A tyrosine on a short helix, with an aspartate beside it and leucines on a neighbouring helix, marks this site on a hydrogenase maturation protease from Oceanospirillaceae. All structures and binding outcomes here are computed rather than measured.

Target sequence: MNAAIVLSLGHPLRSDDGFGERLLQRFEQRYEIPEQVLCLHGGTRPVAHYDRIAGCRWLIVLDAVRYSDAGSDLRVIDPLPVLDCERQLAVHELGLAELLQLMAVLGEAPARVSLVGAAFASLDWGPALSRALEQRLPQACERLATLLEHNGIRLRQRAPQGDPACTS

Starting minibinder, 84 residues: SSPRTEAYAPIVEEVVMSGLSIEEKGRRLFERWQANGNDPDFLKALPVVYERKGVPEREAKRISAAVAKQLLPEQIAQLANALR

Predicted starting complex, target first:
């Protein structure tokens, strides 16, 4: 059984709606994924992964969000309340909030849900993130890594290919 | 559980405890849910049956996933609204 499942959501061809996928790709490129962590690229149909996320110990959702305070564009919400999470998942959560609520009815909600989200600037058609969200990816990746490490999941950085090693 | 959930439990149990494959159980439960007016209490009978019949947790998850995979996004939204 996995200690954590990291699920990216969003449409990769709708600009900032691709943030979750881009974040997960960056995370997988920067870190070796420990065997106790499962990364799922959920796109716009998270129900396709129902049996993997149902009843899991910890679901971490990576997604673009609508709500942002004026000074805060990156949000980490832990725990995300399953039965009242639509206020945090306000953009394109077609089915996710409802799916989590359905899982709760079926006695199969994840034991813990967290969100690593960034406020979107654009949902226009196109594969590119806005400059604002592109600039958020490194911080978001470090917040995801920090969230996992603070909960006892050790991460090992991949060696850079052909470049000088990054030290922390 | 509600009286309607209890009324559905025998119908749900028949499918859950059948010899059907997991995929066919999902399809049959979905069809019976529709035949019973898309009632959320029908789906609430699933965890009741799983507990009462001692269905292994892994099998219960697979049956529930098979049911959920039959639902359209708008049907999931309708169920969530009905639960609020």
């Amino acid at each position: 059984m996995n200690a954590a499942i990291v699920l990216s959501l969003g449409h990769p061809l709708r600009s900032d709606d691709g943030f979750g996928e881009r974040l997960l790709q960056r995370f997988e490129q920067r870190y070796e994924i420990p065997e106790q962590v499962l990364c799922l690229h959920g796109g716009t149909r998270p129900v396709a992964h129902y049996d993997r996320i149902a009843g899991c110990r910890w679901l971490i959702v990576l997604d673009a969000v609508r709500y942002s305070d004026a000074g805060s564009d990156l949000r980490v919400i832990d725990p995300l309340p399953v039965l009242d999470c639509e206020r945090q998942l306000a953009v394109h959560e077609l089915g996710l909030a409802e799916l989590l609520q359905l899982m709760a009815v079926l006695g199969e909600a994840p034991a813990r849900v967290s969100l690593v989200g960034a406020a979107f600037a654009s949902l226009d058609w196109g594969p590119a993130l806005s400059r604002a969200l592109e600039q958020r990816l490194p911080q978001a990746c470090e917040r995801l890594a920090t969230l996992l490490e603070h909960n006892g999941i050790r991460l090992r950085q991949r060696a850079p290919q052909g470049d000088p090693a990054c030290t922390s | 559980s509600s009286p309607r959930t209890e009324a559905y439990a025998p119908i749900v149990e028949e499918v859950v405890m059948s010899g059907l494959s997991i995929e066919e159980k999902g399809r049959r439960l979905f069809e019976r849910w529709q035949a019973n007016g898309n009632d959320p209490d029908f789906l609430k009978a699933l965890p009741v049956v799983y507990e009462r019949k001692g269905v292994p947790e892994r099998e219960a998850k697979r049956i529930s996933a098979a049911v959920a995979k039959q639902l359209l996004p708008e049907q999931i939204a309708q169920l969530a609204n009905a639960l609020r």

The binder starts with helix 4 across target Tyr50, helix 3 against target Val105 and Leu106, and helix 5 along target Glu98 and Gln101. Each mutant is made from the best binder so far, called the parent.

## Mutant 1

Leu46→Glu + Leu83→Glu replaces binder leucines resting on target Leu106 and Val105, respectively. The mutant is a poorer predicted binder and cannot be placed reliably. Burying carboxylates against nonpolar side chains is probably costly, though either mutation could be responsible.

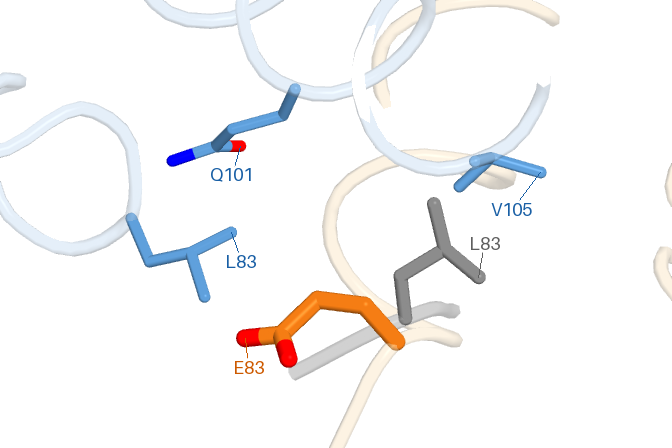
Binder Leu83→Glu with target Leu83, Gln101 and Val105; the old side chain is gray, the new one orange and target residues blue. The close-ups each come from a single predicted structure, whose polar contacts are dashed; the description keeps to bonds found in a majority of the models.

## Mutant 2

In Lys44→Ile + Ser64→Tyr, the old lysine touches target Val105, while the serine meets target Tyr50 and hydrogen-bonds to target Glu108. Predicted binding is poorer, with no dependable pose. A tyrosine may not fit the serine's space, but its effect is not isolated.

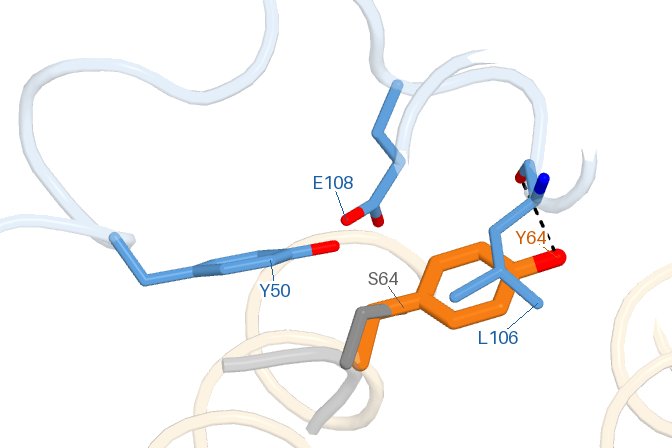
Ser64→Tyr with target Tyr50, Leu106 and Glu108.

## Mutant 3

Leu71→Arg + Ala77→Leu alters a loop residue grazing target Leu102 and a helix 5 residue against target Glu98. This is a poorer predicted binder, and its placement is uncertain. Charge near the target leucine or crowding at the glutamate could explain it.

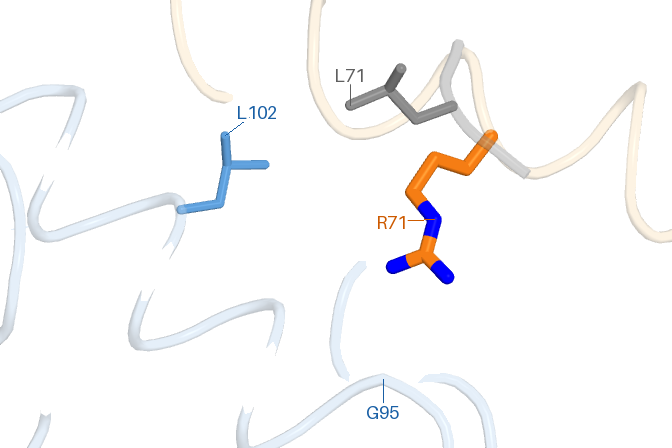
Leu71→Arg laid onto the parent's pose, with target Gly95 and Leu102.

## Mutant 4

Ala65→Lys lengthens a helix 4 side chain lying against target Tyr50 and Asp51. Predicted binding is about the same, so the parent stays. The lysine keeps both contacts, forms a salt bridge with target Asp51 and hydrogen-bonds to the backbone of target Ala48. Contacts come and go elsewhere, and those losses or the cost of ordering a flexible chain may offset the gains.

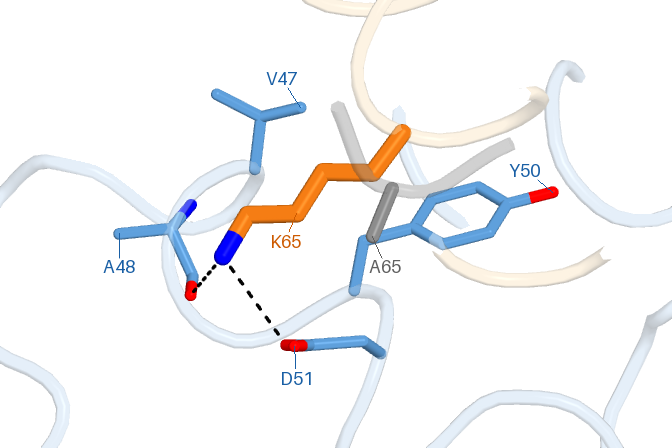
Ala65→Lys with target Val47, Ala48, Tyr50 and Asp51.

## Mutant 5

Pro47→Thr + Pro73→Glu removes two prolines, the first touching target Leu106 and the second without a steady partner. The result is a poorer predicted binder with no reliable pose. Either proline may help set the local shape of its helix.

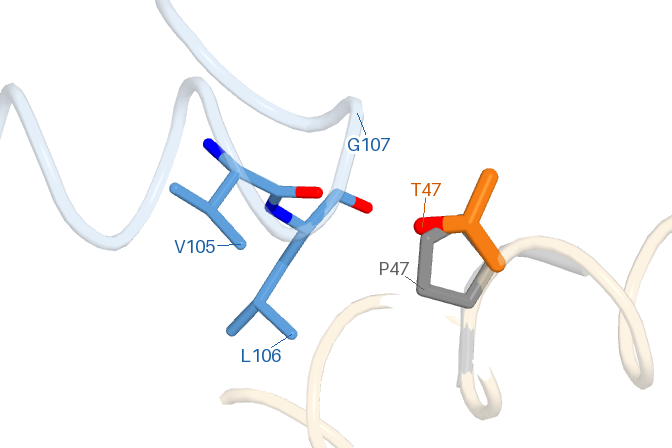
Pro47→Thr laid onto the parent's pose, with target Val105, Leu106 and Gly107.

## Mutant 6

Leu71→Lys changes only the loop residue that brushes target Leu102. It makes a poorer predicted binder, without a trustworthy placement. Both mutants with a positive charge here fare badly, suggesting that the leucine supports nonpolar packing between helices 4 and 5.

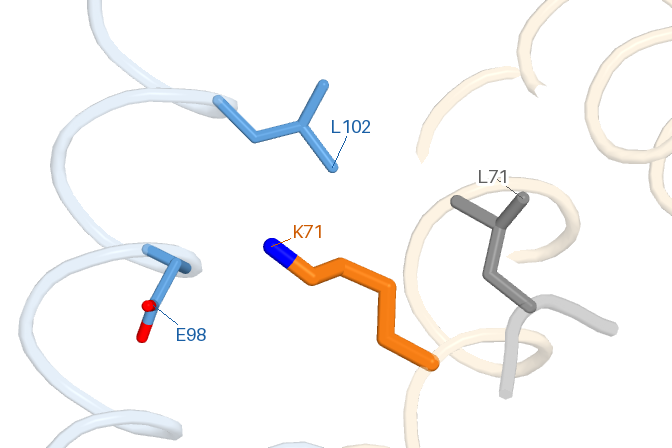
Leu71→Lys with target Glu98 and Leu102.

## Mutant 7

Lys61→Glu reverses the charge of a helix 4 residue that touches target Ala54 and hydrogen-bonds to its backbone. The mutant is a better predicted binder and becomes the parent. The glutamate loses that bond and lies against target Ala54 and Glu108. These contacts do not explain the gain.

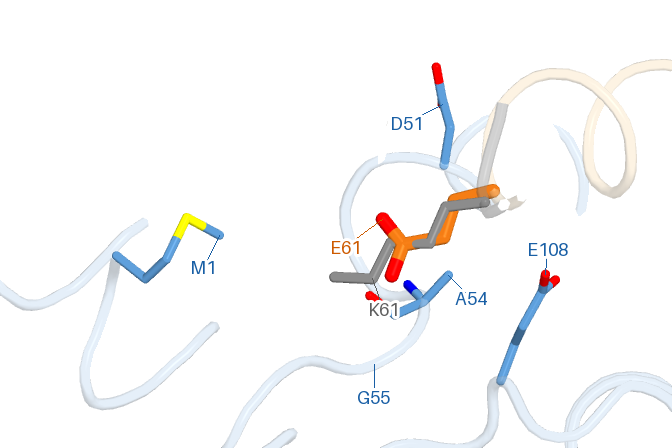
Lys61→Glu with target Asp51, Ala54, Gly55 and Glu108.

## Mutant 8

Arg58→His + Lys69→Arg acts on helix 4, where the old arginine hydrogen-bonds to the backbone of target Asp51 and the lysine meets target Ala48. Predicted binding is poorer. Binder His58 has no steady contact, Arg69 only grazes target Arg45 and Asp51, and binder Lys44 leaves target Val105. Histidine may be too short for the backbone bond, though both positions lose contact.

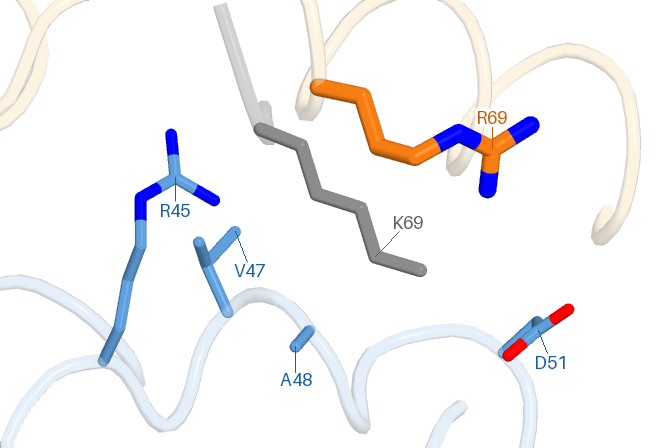
Lys69→Arg with target Arg45, Val47, Ala48 and Asp51.

## Mutant 9

Ala80→Arg replaces a helix 5 methyl group nestled against target Glu98 and Gln101. A poorer predicted binder results. The arginine keeps both contacts and adds a salt bridge to target Glu98, which perhaps fails to repay the cost of confining and desolvating a large charged side chain.

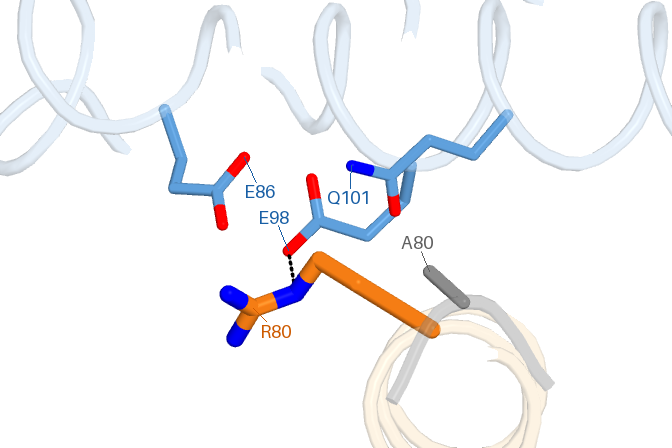
Ala80→Arg with target Glu86, Glu98 and Gln101.

## Mutant 10

Ala60→Gly + Pro73→Val changes an alanine just reaching target Glu108 and a proline that, in this parent, rests on target Leu94. This is a far poorer predicted binder, with no dependable pose. Glycine may loosen helix 4, and valine may start helix 5 less well than proline; the effects cannot be separated.

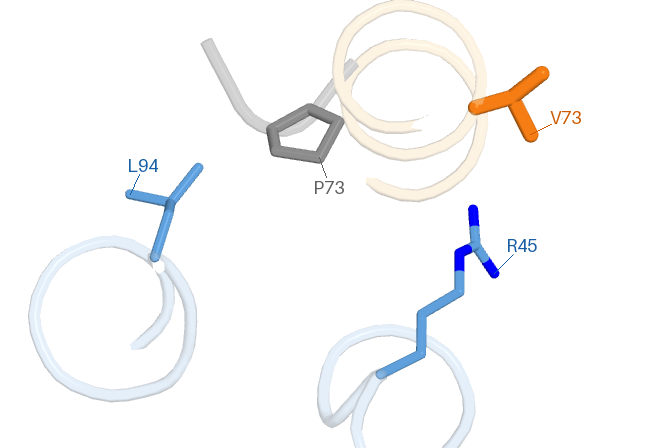
Pro73→Val laid onto the parent's pose, with target Arg45 and Leu94.

## Mutant 11

Arg58→Asp + Glu61→Lys replaces the arginine bonded to the backbone of target Asp51 and the glutamate against target Ala54 and Glu108. The pair gives a poorer predicted binder. Binder Lys61 regains its bond to target Ala54, Asp58 finds no steady partner, and binder Pro73 leaves target Leu94 as binder Leu71 settles on target Leu102. Both mutants lacking Arg58 are poorer, but undoing mutant 7 could account for this one.

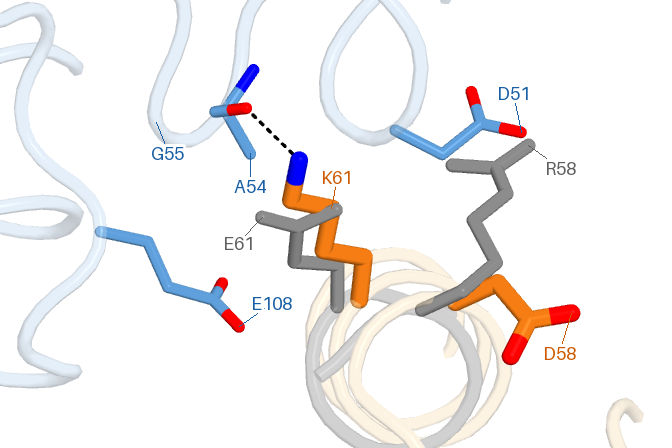
Glu61→Lys + Arg58→Asp with target Asp51, Ala54, Gly55 and Glu108.

## Mutant 12

Ala65→Ile puts a branched side chain where alanine meets target Tyr50 and Asp51. Predicted binding is far poorer, and the placement becomes uncertain. Since lysine is tolerated here, the likely problem is rigid bulk near the backbone, which cannot bend away as lysine can.

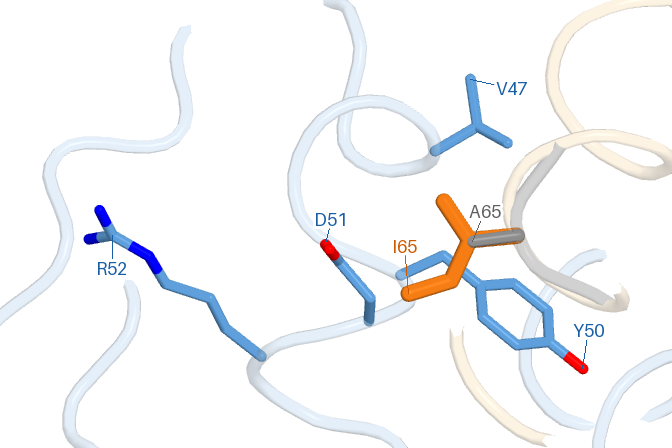
Ala65→Ile laid onto the parent's pose, with target Val47, Tyr50, Asp51 and Arg52.

## Mutant 13

Arg32→Glu + Val67→Leu changes residues in helices 2 and 4, neither in steady contact with the target. It yields a better predicted binder, and both mutations carry forward. Neither new residue holds the target, but the pose shifts. Binder Ser64 gains target Leu106, binder Pro73 gains target Gly95, and binder Glu61 leaves target Ala54 and sits close to the like-charged target Glu108. Binder Lys44 and Pro47 lose target Val105 and Leu106. Repacking within the binder may drive the shift, though the contacts do not establish a cause.

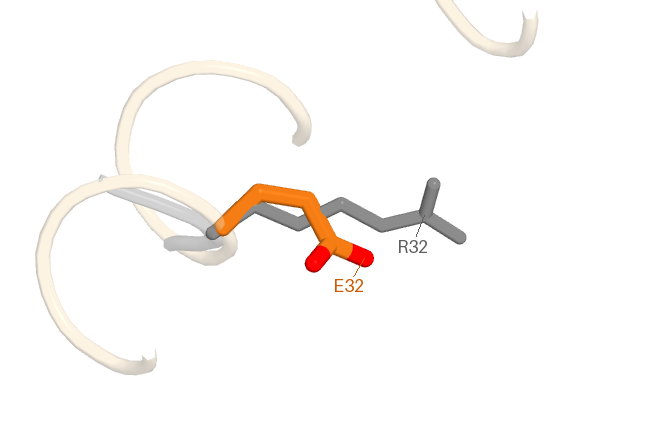
Arg32→Glu with the old binder laid onto the new pose; no target residue is near enough to draw.

## Mutant 14

Tyr50→Phe + Ser64→Val alters the binder's own Tyr50, which has no steady target contact, and the serine now against target Leu106. The mutant is a better predicted binder and takes over as parent. Binder Phe50 stays off the target, while Val64 touches target Leu102 as well as Leu106. A compact nonpolar group plausibly suits these leucines, although the phenylalanine may also contribute.

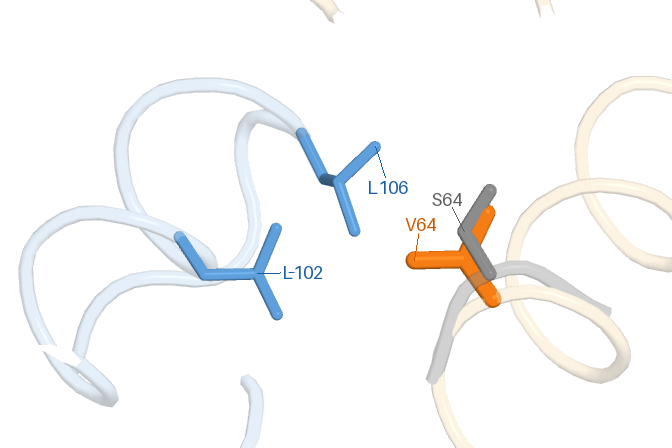
Ser64→Val with target Leu102 and Leu106.

## Mutant 15

Glu61→Lys restores the starting residue where glutamate lies against target Glu108. Predicted binding is better, and the lysine is kept. It still touches target Glu108 and now hydrogen-bonds to the backbone of target Leu106. That bond and relief of charge repulsion probably explain the gain. The contrast with mutant 7 suggests that the preferred charge depends on the pose.

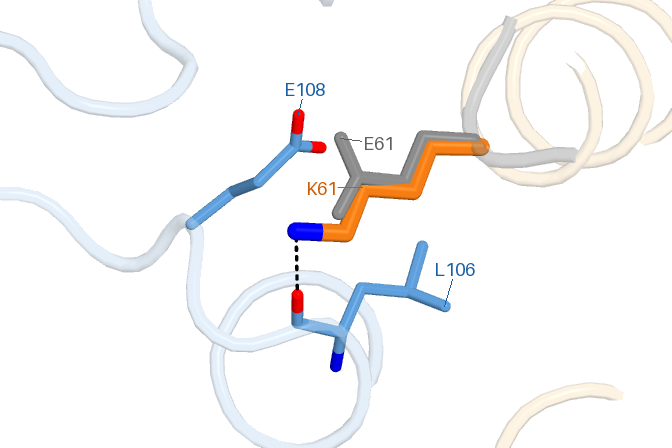
Glu61→Lys with target Leu106 and Glu108.

## Mutant 16

Ile76→Leu reshapes a helix 5 side chain set among target Val47, Glu98 and Leu102. The mutant is a comparable predicted binder, so isoleucine stays. Leucine trades target Leu102 for Leu99, and binder Val64 also loses target Leu102. The pocket appears to accept either isomer.

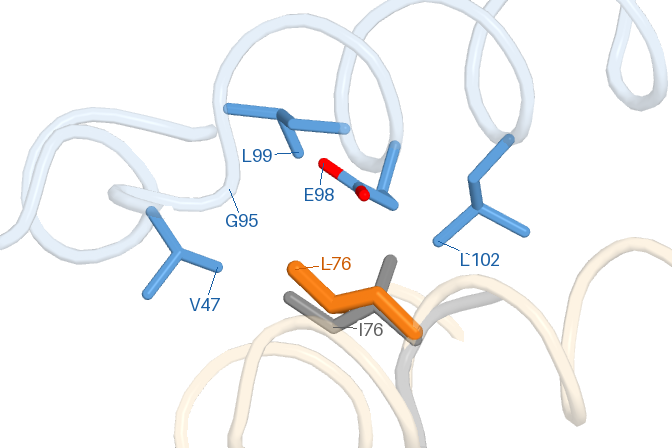
Ile76→Leu with target Val47, Gly95, Glu98, Leu99 and Leu102.

## Mutant 17

Pro73→Leu + Ala80→Leu enlarges two helix 5 residues, the first against target Gly95 and Glu98, the second against target Gln101 and Leu102. A far poorer predicted binder results, with no reliable pose. Crowding is plausible, as every replacement tried at either position belongs to a poorer mutant, but neither leucine is tested alone.

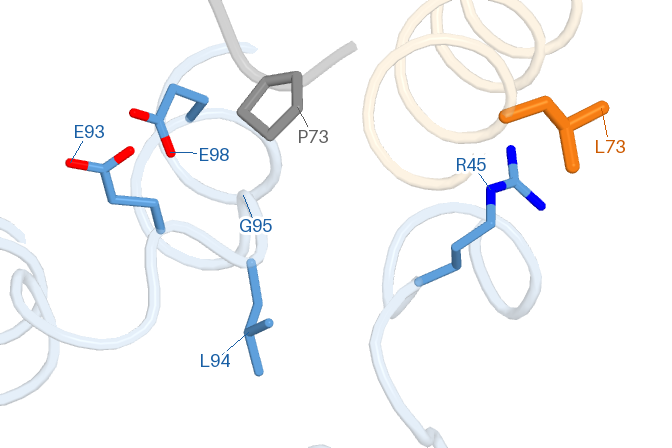
Pro73→Leu laid onto the parent's pose, with target Arg45, Glu93, Leu94, Gly95 and Glu98.

## Mutant 18

Glu14→Ala + Glu57→Lys removes acids from helices 1 and 4, neither with a steady target partner. Predicted binding is essentially unchanged, and the parent stays. The new residues also make no steady contact, so charge at these positions seems to matter little.

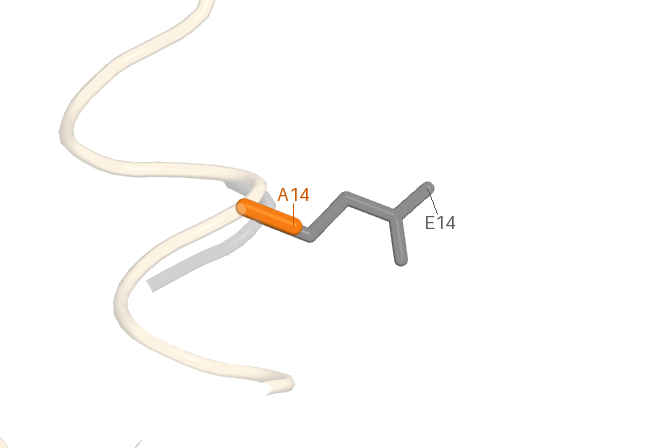
Glu14→Ala, with no target residue near enough to draw.

## What the target wants

Mutant 15 is the best design, a far better predicted binder than the start, with a confidently modelled interface. It carries Arg32→Glu + Tyr50→Phe + Ser64→Val + Val67→Leu.

Final sequence: SSPRTEAYAPIVEEVVMSGLSIEEKGRRLFEEWQANGNDPDFLKALPVVFERKGVPEREAKRIVAALAKQLLPEQIAQLANALR

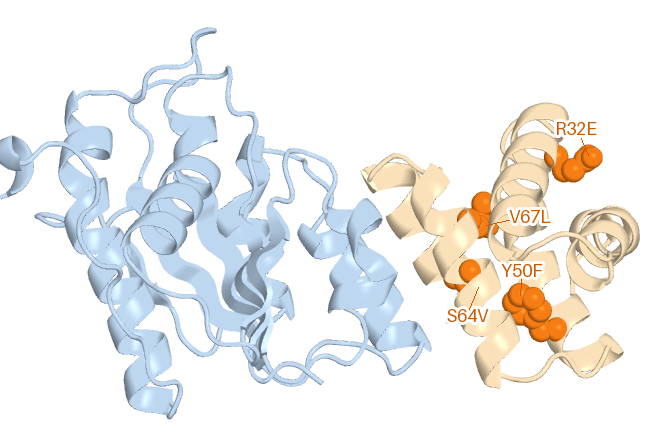
The final complex, with the target pale blue, the binder pale orange and side chains that differ from the start as orange spheres.

The predictions favor a nonpolar centre built from helices 4 and 5. Binder Val64, Ile76, Leu79 and Ala80 gather around target Leu102, with a compact hydrophobe at 64 and either isoleucine or leucine at 76. Close approaches suit small residues: binder Ala65 on target Tyr50, binder Ala80 on target Gln101, and binder Pro73 on target Gly95 and Glu98.

Long basic side chains line the rim in the final pose. Binder Lys61 reaches target Glu108 and the backbone of target Leu106, binder Lys69 forms a salt bridge with target Asp51, and binder Arg84 covers target Val105.

The predictions disfavor isoleucine at binder position 65, positive charge at 71 and bulk at 80. Paired mutations also caution, less firmly, against replacing Pro73, putting tyrosine at 64 or placing acids at 46 and 83. An added salt bridge does not by itself improve predicted binding, and charge preferences are worth checking again whenever the pose moves.